Nanobody mutations against an XRE family transcriptional regulator from Curtobacterium

The target is an XRE family transcriptional regulator from Curtobacterium, and the binder is a nanobody. Both chains are numbered sequentially from the first residue shown.

Target sequence: MTADALDVRAELRALIERRSATLEVIAQTTGISESTLSAYLYGPGTEHQGLTALGTGLTPDESQRLAVLAAMLAAAPSVPDDDRVRGILEALTQASGLTVANIASLTGIAESDLDAFTNDPTGVSAAVKYSIATRTSFLVNAVNLATPRH

Starting binder sequence: QVQLQESGGGLVQAGGSLRVSCAASGRLGLNVVDAWFRQAPGKEREFLAAMQYNGGKVYGDSVRGRFTISRDYAKNSVDLQLDGLRPEDTAVYYCAAFYPRGGSSSRFQPDYWGQGTQVTVSS

Predicted structure:
């Protein structure tokens, strides 16, 4: 059996059915009106997988935003915590140019703990990982606030 | 202002590989989600992969295990390695950059899209 394409309708319906999100929250998050979103998810002819853009009632941009949301939410429980934290450190060091020493100074986390986590998180205590995750997330927010936006 | 430009598409035999790249003309911010989609004629645009700034990678079910998303900070690009290509992978491949939504009264950020690159897989 070959793998199927992501079924955006089915994933979003499942989120709502299991009460992980409401139609209102999805609409507010995506900027798609509740009536448009309801018709997309529950309207006539929605029983088929992978409906073409001709049958969706969504603009291409709306369809793509929904697809990204569905995929990210469907995958969220499966992303390992250490990989999430490693990604934060990578963004700070690779994209923003902060050194490990800068991060240590700004967060109060020992440079050796940051190095140990980067090299092998299995040897780092949960308490240290929690401190890394929370304090480096603050730095990401600070950098993002300073970055020009439209 | 900021523009995304895909490159690396082309013609390849079934079972082959290609690497498509998405270069940004400027900085988009750390909280941007980079994504790849594809669209074959007459079909909905299909989600392939996304990469969050916090290292999370997600893949569409049809391409999991065959496609790999990665970021090249030196080139300011997000790449998609396409392995085990099949004729049904023939499509225009689009990159996009999205701001995360939720948690703020300013719910939307501009989306950035590339113009697409054609990938054709012959049998």
């Amino acid at each position: 059996m070959t793998a199927d394409a992501l079924d955006v309708r089915a994933e979003l319906r499942a989120l709502i059915e299991r009460r992980s999100a409401t139609l209102e929250v999805i609409a507010q998050t995506t900027g798609i009106s509740e009536s448009t979103l309801s018709a997309y998810l529950y309207g006539p002819g929605t029983e088929h997988q992978g409906l073409t853009a001709l049958g969706t009632g969504l603009t291409p941009d709306e369809s793509q935003r929904l697809a990204v949301l569905a995929a990210m939410l469907a995958a969220a429980p499966s992303v390992p915590d250490d990989d999430r934290v490693r990604g934060i450190l990578e963004a700070l060091t690779q994209a923003s140019g902060l050194t490990v020493a800068n991060i240590a100074s700004l967060t109060g986390i020992a440079e050796s703990d940051l190095d140990a986590f980067t090299n092998d998180p299995t040897g780092v205590s949960a308490a240290v990982k929690y401190s890394i995750a929370t304090r480096t997330s603050f730095l990401v927010n600070a950098v993002n606030l300073a970055t020009p936006r439209h | 202002q900021v523009q995304l430009q895909e490159s690396g598409g082309g013609l390849v035999q079934a079972g082959g590989s290609l690497r498509v790249s998405c270069a940004a003309s400027g900085r988009l911010g750390l909280n941007v989600v980079d994504a790849w989609f594809r669209q074959a004629p007459g079909k909905e645009r299909e989600f392939l992969a996304a990469m969050q700034y916090n290292g999370g990678k997600v893949y569409g079910d049809s391409v999991r295990g065959r496609f790999t998303i990665s970021r090249d900070y030196a080139k300011n690009s997000v790449d998609l390695q396409l392995d085990g290509l099949r004729p049904e992978d023939t499509a225009v491949y689009y990159c996009a950059a999205f701001y995360p939504r939720g948690g703020s009264s300013s719910r939307f950020q501009p989306d950035y899209w590339g113009q697409g690159t054609q990938v054709t897989v012959s049998s």

Every structure and every outcome below was computed by a prediction model, and none has been tested at the bench.

Step 1 combined G29I and V58I, with the starting design as the template. Binder G29, in CDR1, only grazed target N144 and T147. Binder V58, in CDR2, sat against M72 and A75, small hydrophobic ground on a target helix. Predicted affinity decreased, and the template stayed as it was. The model could not place this variant reliably, so its new contacts cannot be read. Both mutations add bulk, and a likely reason is that at least one of the two sites had little room for it.

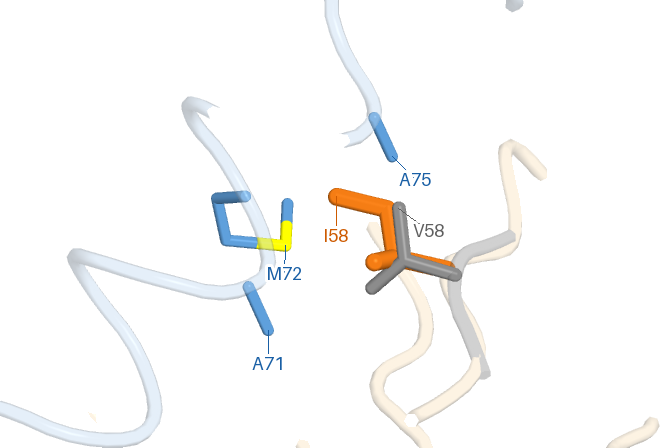
Close-up of V58I laid onto the earlier design's pose, with the old side chain in gray, the new one in orange and target residues A71, M72 and A75 in blue. Only one of the repeated predictions is pictured each time, with dashes for its possible hydrogen bonds; the text follows the consensus of the predictions, so the two can differ.

Step 2 returned to the starting design and tried L30N+V58L+F108Y. In CDR1, L30 touched target V143 and its backbone made an H-bond to N144. V58 was again the residue facing M72 and A75, and F108, in CDR3, lay against T29. The combination was disfavored by the calculation, so the template did not change. Again the pose was too uncertain to interpret. L30N puts a polar side chain where a hydrophobic one had met V143, which may have hurt, but the three mutations cannot be separated.

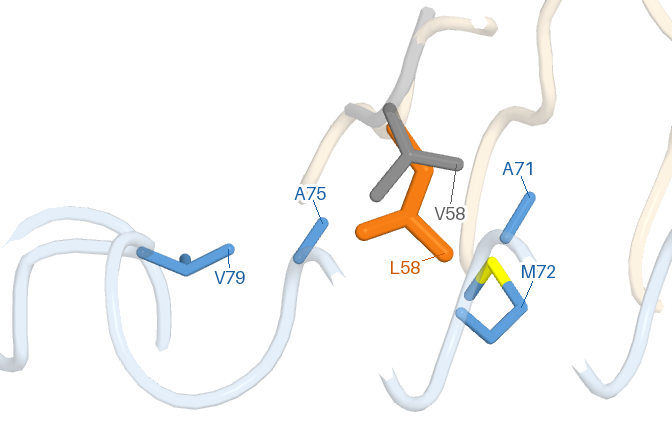
Close-up of V58L laid onto the earlier design's pose, near target residues A71, M72, A75 and V79.

Step 3 tested F108N+D111W in CDR3, still on the starting design. F108 touched target T29, while D111 formed a salt bridge with target R65. Predicted affinity was essentially unchanged, and the template was kept. N108 had no steady contact with the target. W111 gave up the salt bridge but lay over R65 and V68, and this broad aromatic surface may have made up for the lost charge pairing.

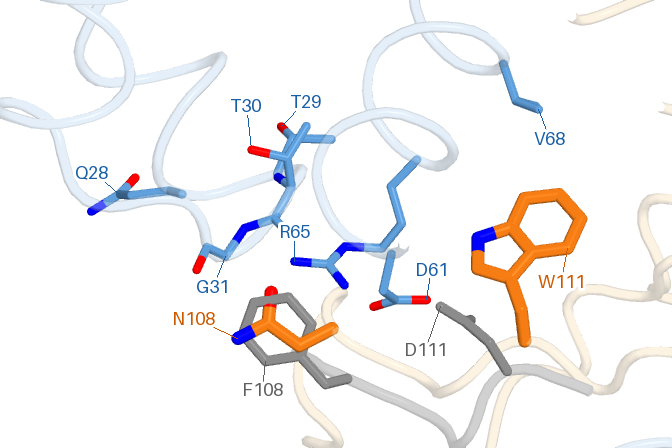
Close-up of F108N and D111W, with target residues including T29, D61, R65 and V68.

Step 4 tried F98L+P110E, also in CDR3 and on the same template. F98 covered target R65 and V68, and P110 rested on H150. This pair was favored by the calculation and became the new template. L98 kept its contact with V68, while E110 did little more than brush H150. Nearby, the backbone of Y99 gained an H-bond to R65, and framework Y73 gained contact with A91. A smaller hydrophobic side chain at 98 may have let the loop settle closer, though P110E could have contributed too.

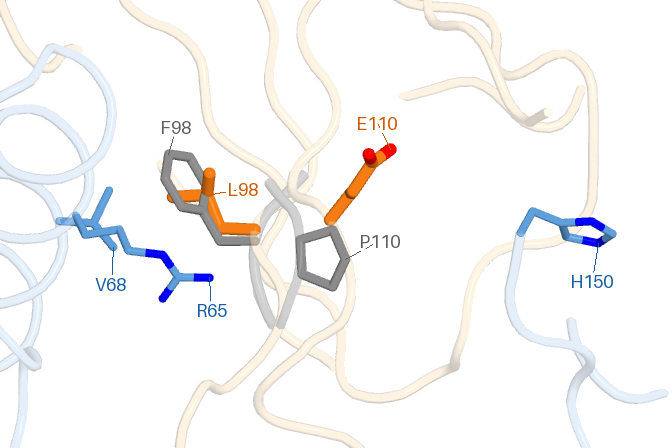
Close-up of F98L and P110E, with target residues R65, V68 and H150.

Step 5 started from that new template and shortened two hydrophobic side chains, V33A+L98A. V33, in CDR1, lightly touched target V68 and M72, and L98 sat on V68. Predicted affinity decreased, and the template was retained. A33 still grazed V68, but A98 had no steady contact. The pose shifted, and the H-bond from the Y99 backbone to R65 disappeared. Alanine is probably too short at 98 to reach V68, although the change at 33 came with it.

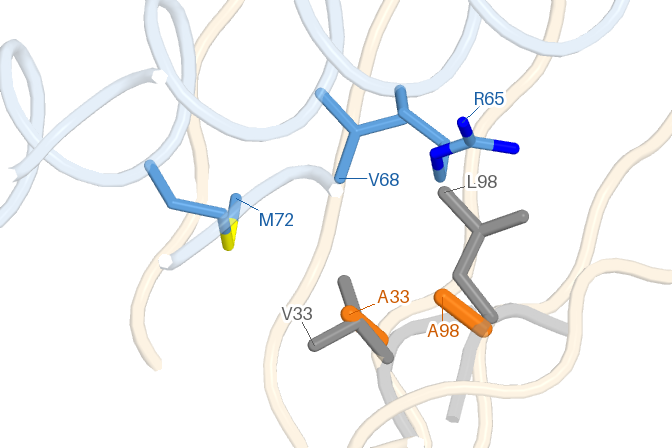
Close-up of V33A and L98A, with target residues R65, V68 and M72.

Step 6 moved the same CDR1 position the other way and reduced the CDR2 one: V33I+V58A. V33 had only light contact with V68 and M72, and V58 still faced M72 and A75. Predicted affinity increased, and the pair was carried forward. I33 now sat firmly against V68, and A58 nestled against A71 and M72. Framework residues F37 and E44 also gained contacts, with target L51 and with G50 and T52. The likely reading is that the longer side chain filled space at 33 while the smaller one relieved crowding at 58.

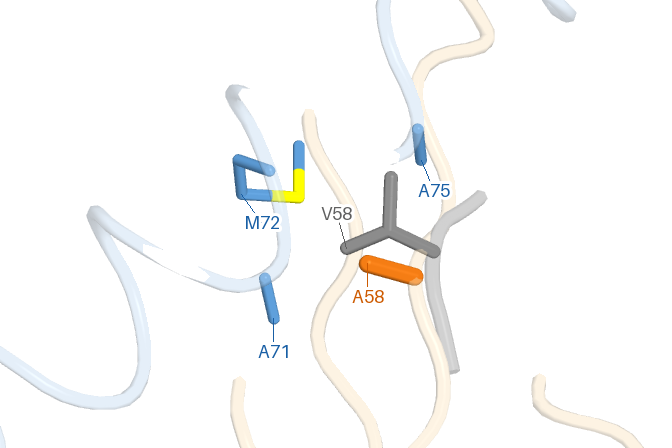
Close-up of V58A, with target residues A71, M72 and A75.

Step 7 placed two lysines on this updated template, Y53K+R101K. Y53, in CDR2, lay across target I88, A91 and V140. R101, in CDR3, rested against R65 despite the like charge. Predicted affinity dropped sharply, and the template stood. K53 kept only A91, losing I88 and V140. K101 touched T30 and R65, and its backbone formed an H-bond with the backbone of T29. A charged, flexible lysine is a poor match for the hydrophobic surface that Y53 had covered, which may explain much of the loss.

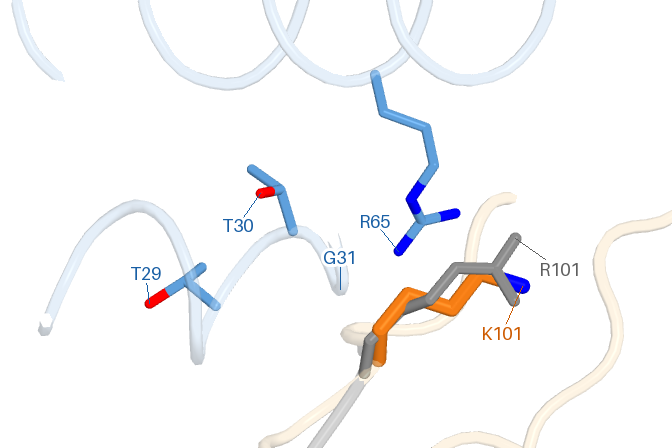
Close-up of R101K, with target residues T29, T30, G31 and R65.

Step 8 changed two neighbors in CDR1, L28Y+G29L, on the same template. L28 had no steady contact with the target, and G29 only skimmed N144 and T147. The pair was strongly disfavored by the calculation and was not kept. Y28 still found no steady contact. L29 did gain contacts, with N144, T147 and R149, but N31 lost its own contact with N144. A greasy side chain set among polar and charged residues probably gains little, so more contact did not mean a better prediction here.

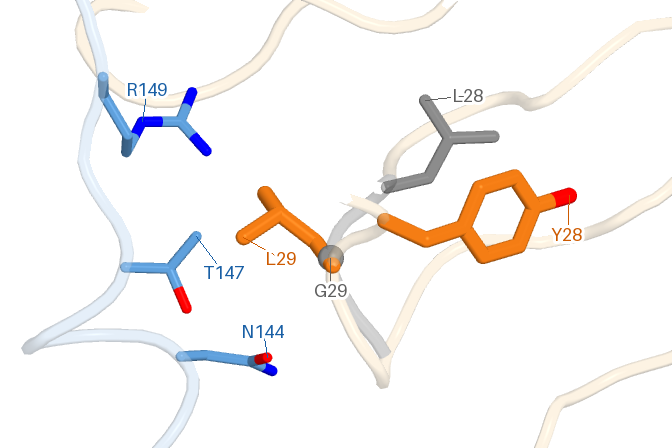
Close-up of L28Y and G29L, with target residues N144, T147 and R149.

Step 9 tried Q109W+D111K in CDR3, with the template unchanged. Q109 touched target R149, and D111 held its salt bridge with R65. Predicted affinity fell by a large margin, and the template remained. W109 lay against R65, and its side chain made an H-bond to the backbone of T29. K111 formed a salt bridge with target D61 instead. That exchange gave up the pairing with R65 and put another positive charge in its neighborhood, a plausible cost, though W109 may share the blame.

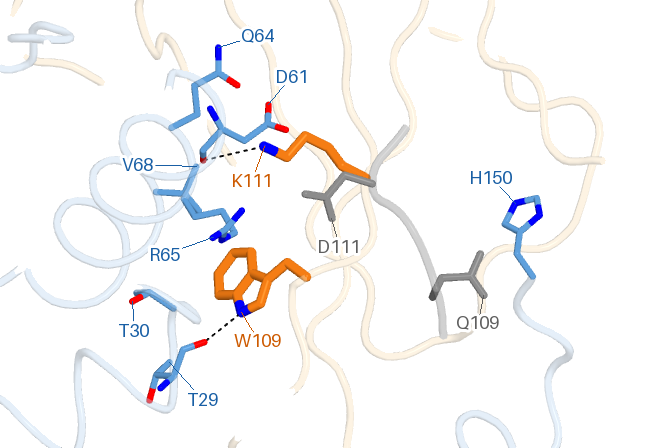
Close-up of Q109W and D111K, with target residues including T29, D61, R65 and V68.

Step 10 combined Y53I+R101Y+S105L on that template. Y53 covered I88, A91 and V140, R101 lay against R65, and S105 had no steady contact. The trio was disfavored by the calculation, leaving the template in place. I53 stayed on A91 and V140 and made a backbone-to-backbone H-bond with I88. Y101 lost touch with the target, and L105 gained nothing. The loss of contact at 101 may matter, but the three mutations were not separated.

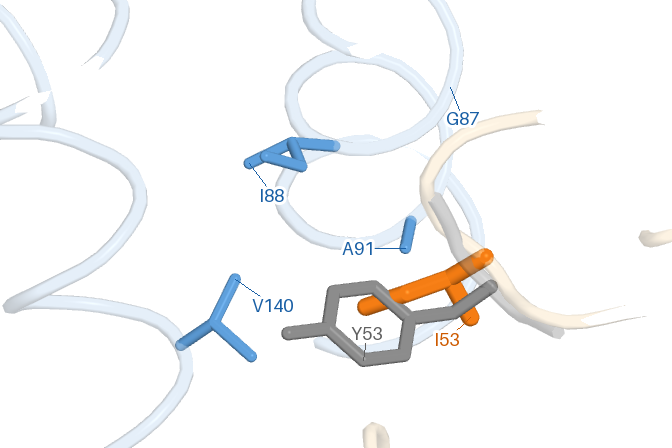
Close-up of Y53I, with target residues G87, I88, A91 and V140.

Step 11 tested N31D+Y99Q+S106R, again on the template from step 6. N31 touched target N144, Y99 reached R65 through its backbone H-bond, and S106 had no steady contact. Predicted affinity increased, and all three mutations entered the template. D31 kept N144 and added a salt bridge with R149. Q99 kept the backbone H-bond, and R106 still had no steady contact. The new charge pairing is the clearest candidate for the gain, but it was not isolated.

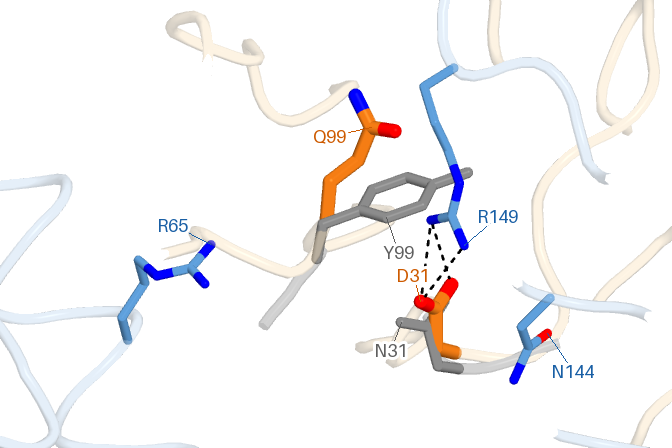
Close-up of N31D and Y99Q, with target residues R65, N144 and R149.

Step 12 used this new template for Y53F+G55V+R107L. Y53 still covered I88, A91 and V140, G55 lightly touched V79, D83, R84 and G87, and R107 had no steady contact. The calculation saw no real difference, so the template was not replaced. F53 widened its contacts to include R84 and G87, V55 brushed D83 and R84, and L107 brushed T29. The pose shifted, however, and D31 lost both N144 and its salt bridge with R149. Gains and losses may simply have balanced.

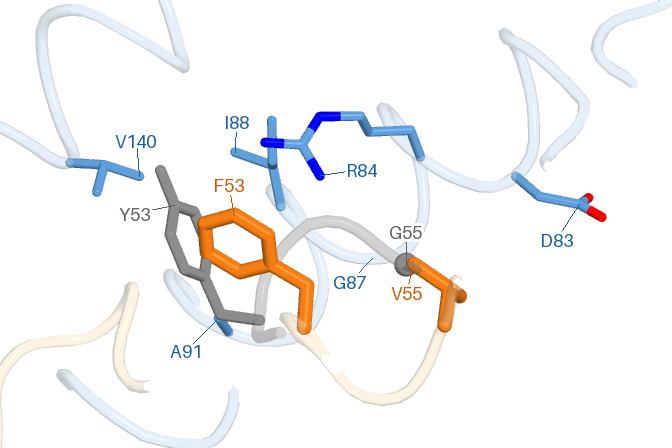
Close-up of Y53F and G55V, with target residues D83, R84, G87, I88, A91 and V140.

Step 13 paired Y53F with L98Y on the same template. Y53 had its usual three neighbors, and L98 touched R65 and V68. Predicted affinity decreased greatly, and the template was kept. F53 preserved all three contacts, while Y98 kept V68 but lost R65. Framework F37 lost L51, and E44 lost G50 and its side-chain H-bond to the backbone of T52. The larger, more polar ring at 98 may have disturbed this packing.

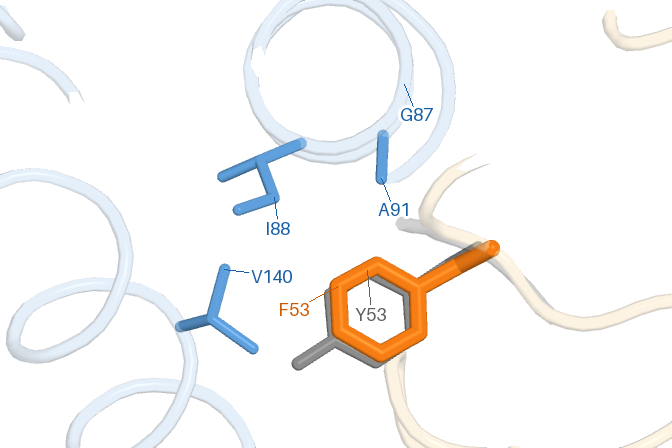
Close-up of Y53F, with target residues G87, I88, A91 and V140.

Step 14 tried Y53F+N54A in CDR2, on the unchanged template. Y53 covered I88, A91 and V140, and its neighbor N54 also touched I88. The pair was disfavored by the calculation and was dropped. Both new side chains kept the old contacts. What disappeared lay elsewhere: the H-bonds from E44 to T52 and from R45 to Q64. The local contacts do not explain the result.

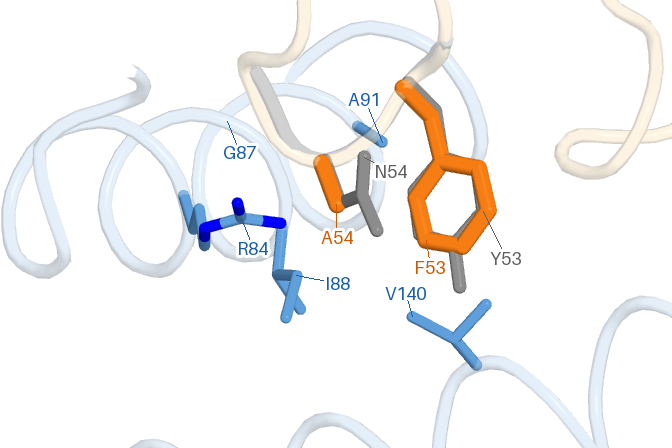
Close-up of Y53F and N54A, with target residues R84, G87, I88, A91 and V140.

Step 15 tested Y53F+R107L, which is the step 12 combination without G55V. Y53 made the same three contacts as before, and R107 had none that were steady. Predicted affinity decreased, and the template held. F53 again matched the tyrosine's contacts and L107 reached nothing, while E44 lost G50 and its H-bonds to T52. Beside step 12, this suggests that G55V helped offset a cost in that combination, though the contacts do not show how.

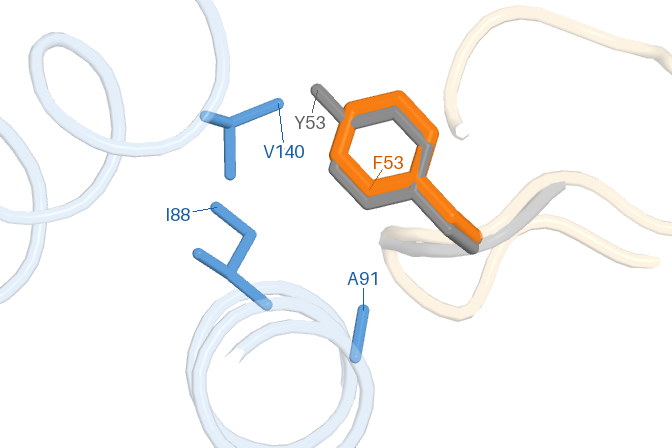
Close-up of Y53F, with target residues I88, A91 and V140.

Step 16 combined L98Y+D111E in CDR3, on the template from step 11. L98 touched R65 and V68, and D111 held its salt bridge with R65 while lying near the like-charged target D61. The pair was strongly disfavored by the calculation, and the template was not changed. E111 kept the salt bridge, so loss of that pairing cannot be the reason. Y98 again kept V68 but lost R65, and F37 and E44 lost the same contacts as in step 13. Tyrosine's size or polarity at 98 is a reasonable suspect.

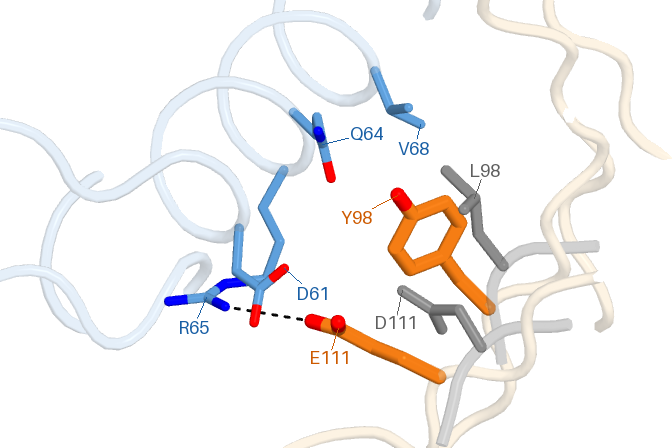
Close-up of L98Y and D111E, with target residues D61, Q64, R65 and V68.

The best design overall was therefore the template set in step 11. It carries N31D, V33I, V58A, F98L, Y99Q, S106R and P110E, and its predicted affinity is far above that of the starting design.

Final binder sequence: QVQLQESGGGLVQAGGSLRVSCAASGRLGLDVIDAWFRQAPGKEREFLAAMQYNGGKAYGDSVRGRFTISRDYAKNSVDLQLDGLRPEDTAVYYCAALQPRGGSSRRFQEDYWGQGTQVTVSS

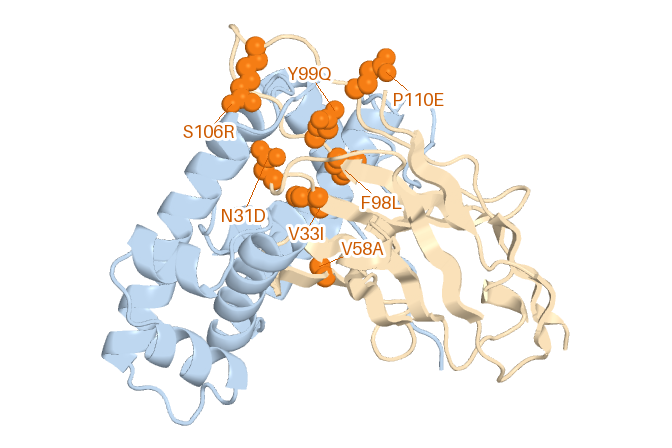
The whole final complex, with the target in pale blue, the binder in pale orange and the side chains that differ from the start as orange spheres.

For this target, the predictions favor a binder that fits a hydrophobic helical surface closely and places charge at its edges. Around V68, A71 and M72, position 98 favors a mid-sized hydrophobic side chain: leucine was in the favored designs, while alanine and tyrosine appeared only in disfavored ones. Position 33 seems to suit isoleucine, and position 58 seems to suit alanine, with valine's larger relatives best avoided. All of these were tested in combinations, so each preference is likely rather than proven.

At position 53, tyrosine covers I88, A91 and V140, and no replacement improved the prediction. Lysine looks especially unsuitable on that surface. Phenylalanine kept the contacts but brought no gain, for reasons the contacts leave unclear.

At the charged edges, an acidic residue at 31 can pair with target R149, and D111 can pair with R65. Lysine at 111 is best avoided, while tryptophan there was roughly neutral alongside F108N. Position 29 is best left as glycine, since both bulky hydrophobic replacements appeared in disfavored designs. Finally, the framework contacts of F37 with L51 and of E44 with G50 and T52 deserve protection, because several disfavored variants lost them even when the mutated residues kept their own contacts.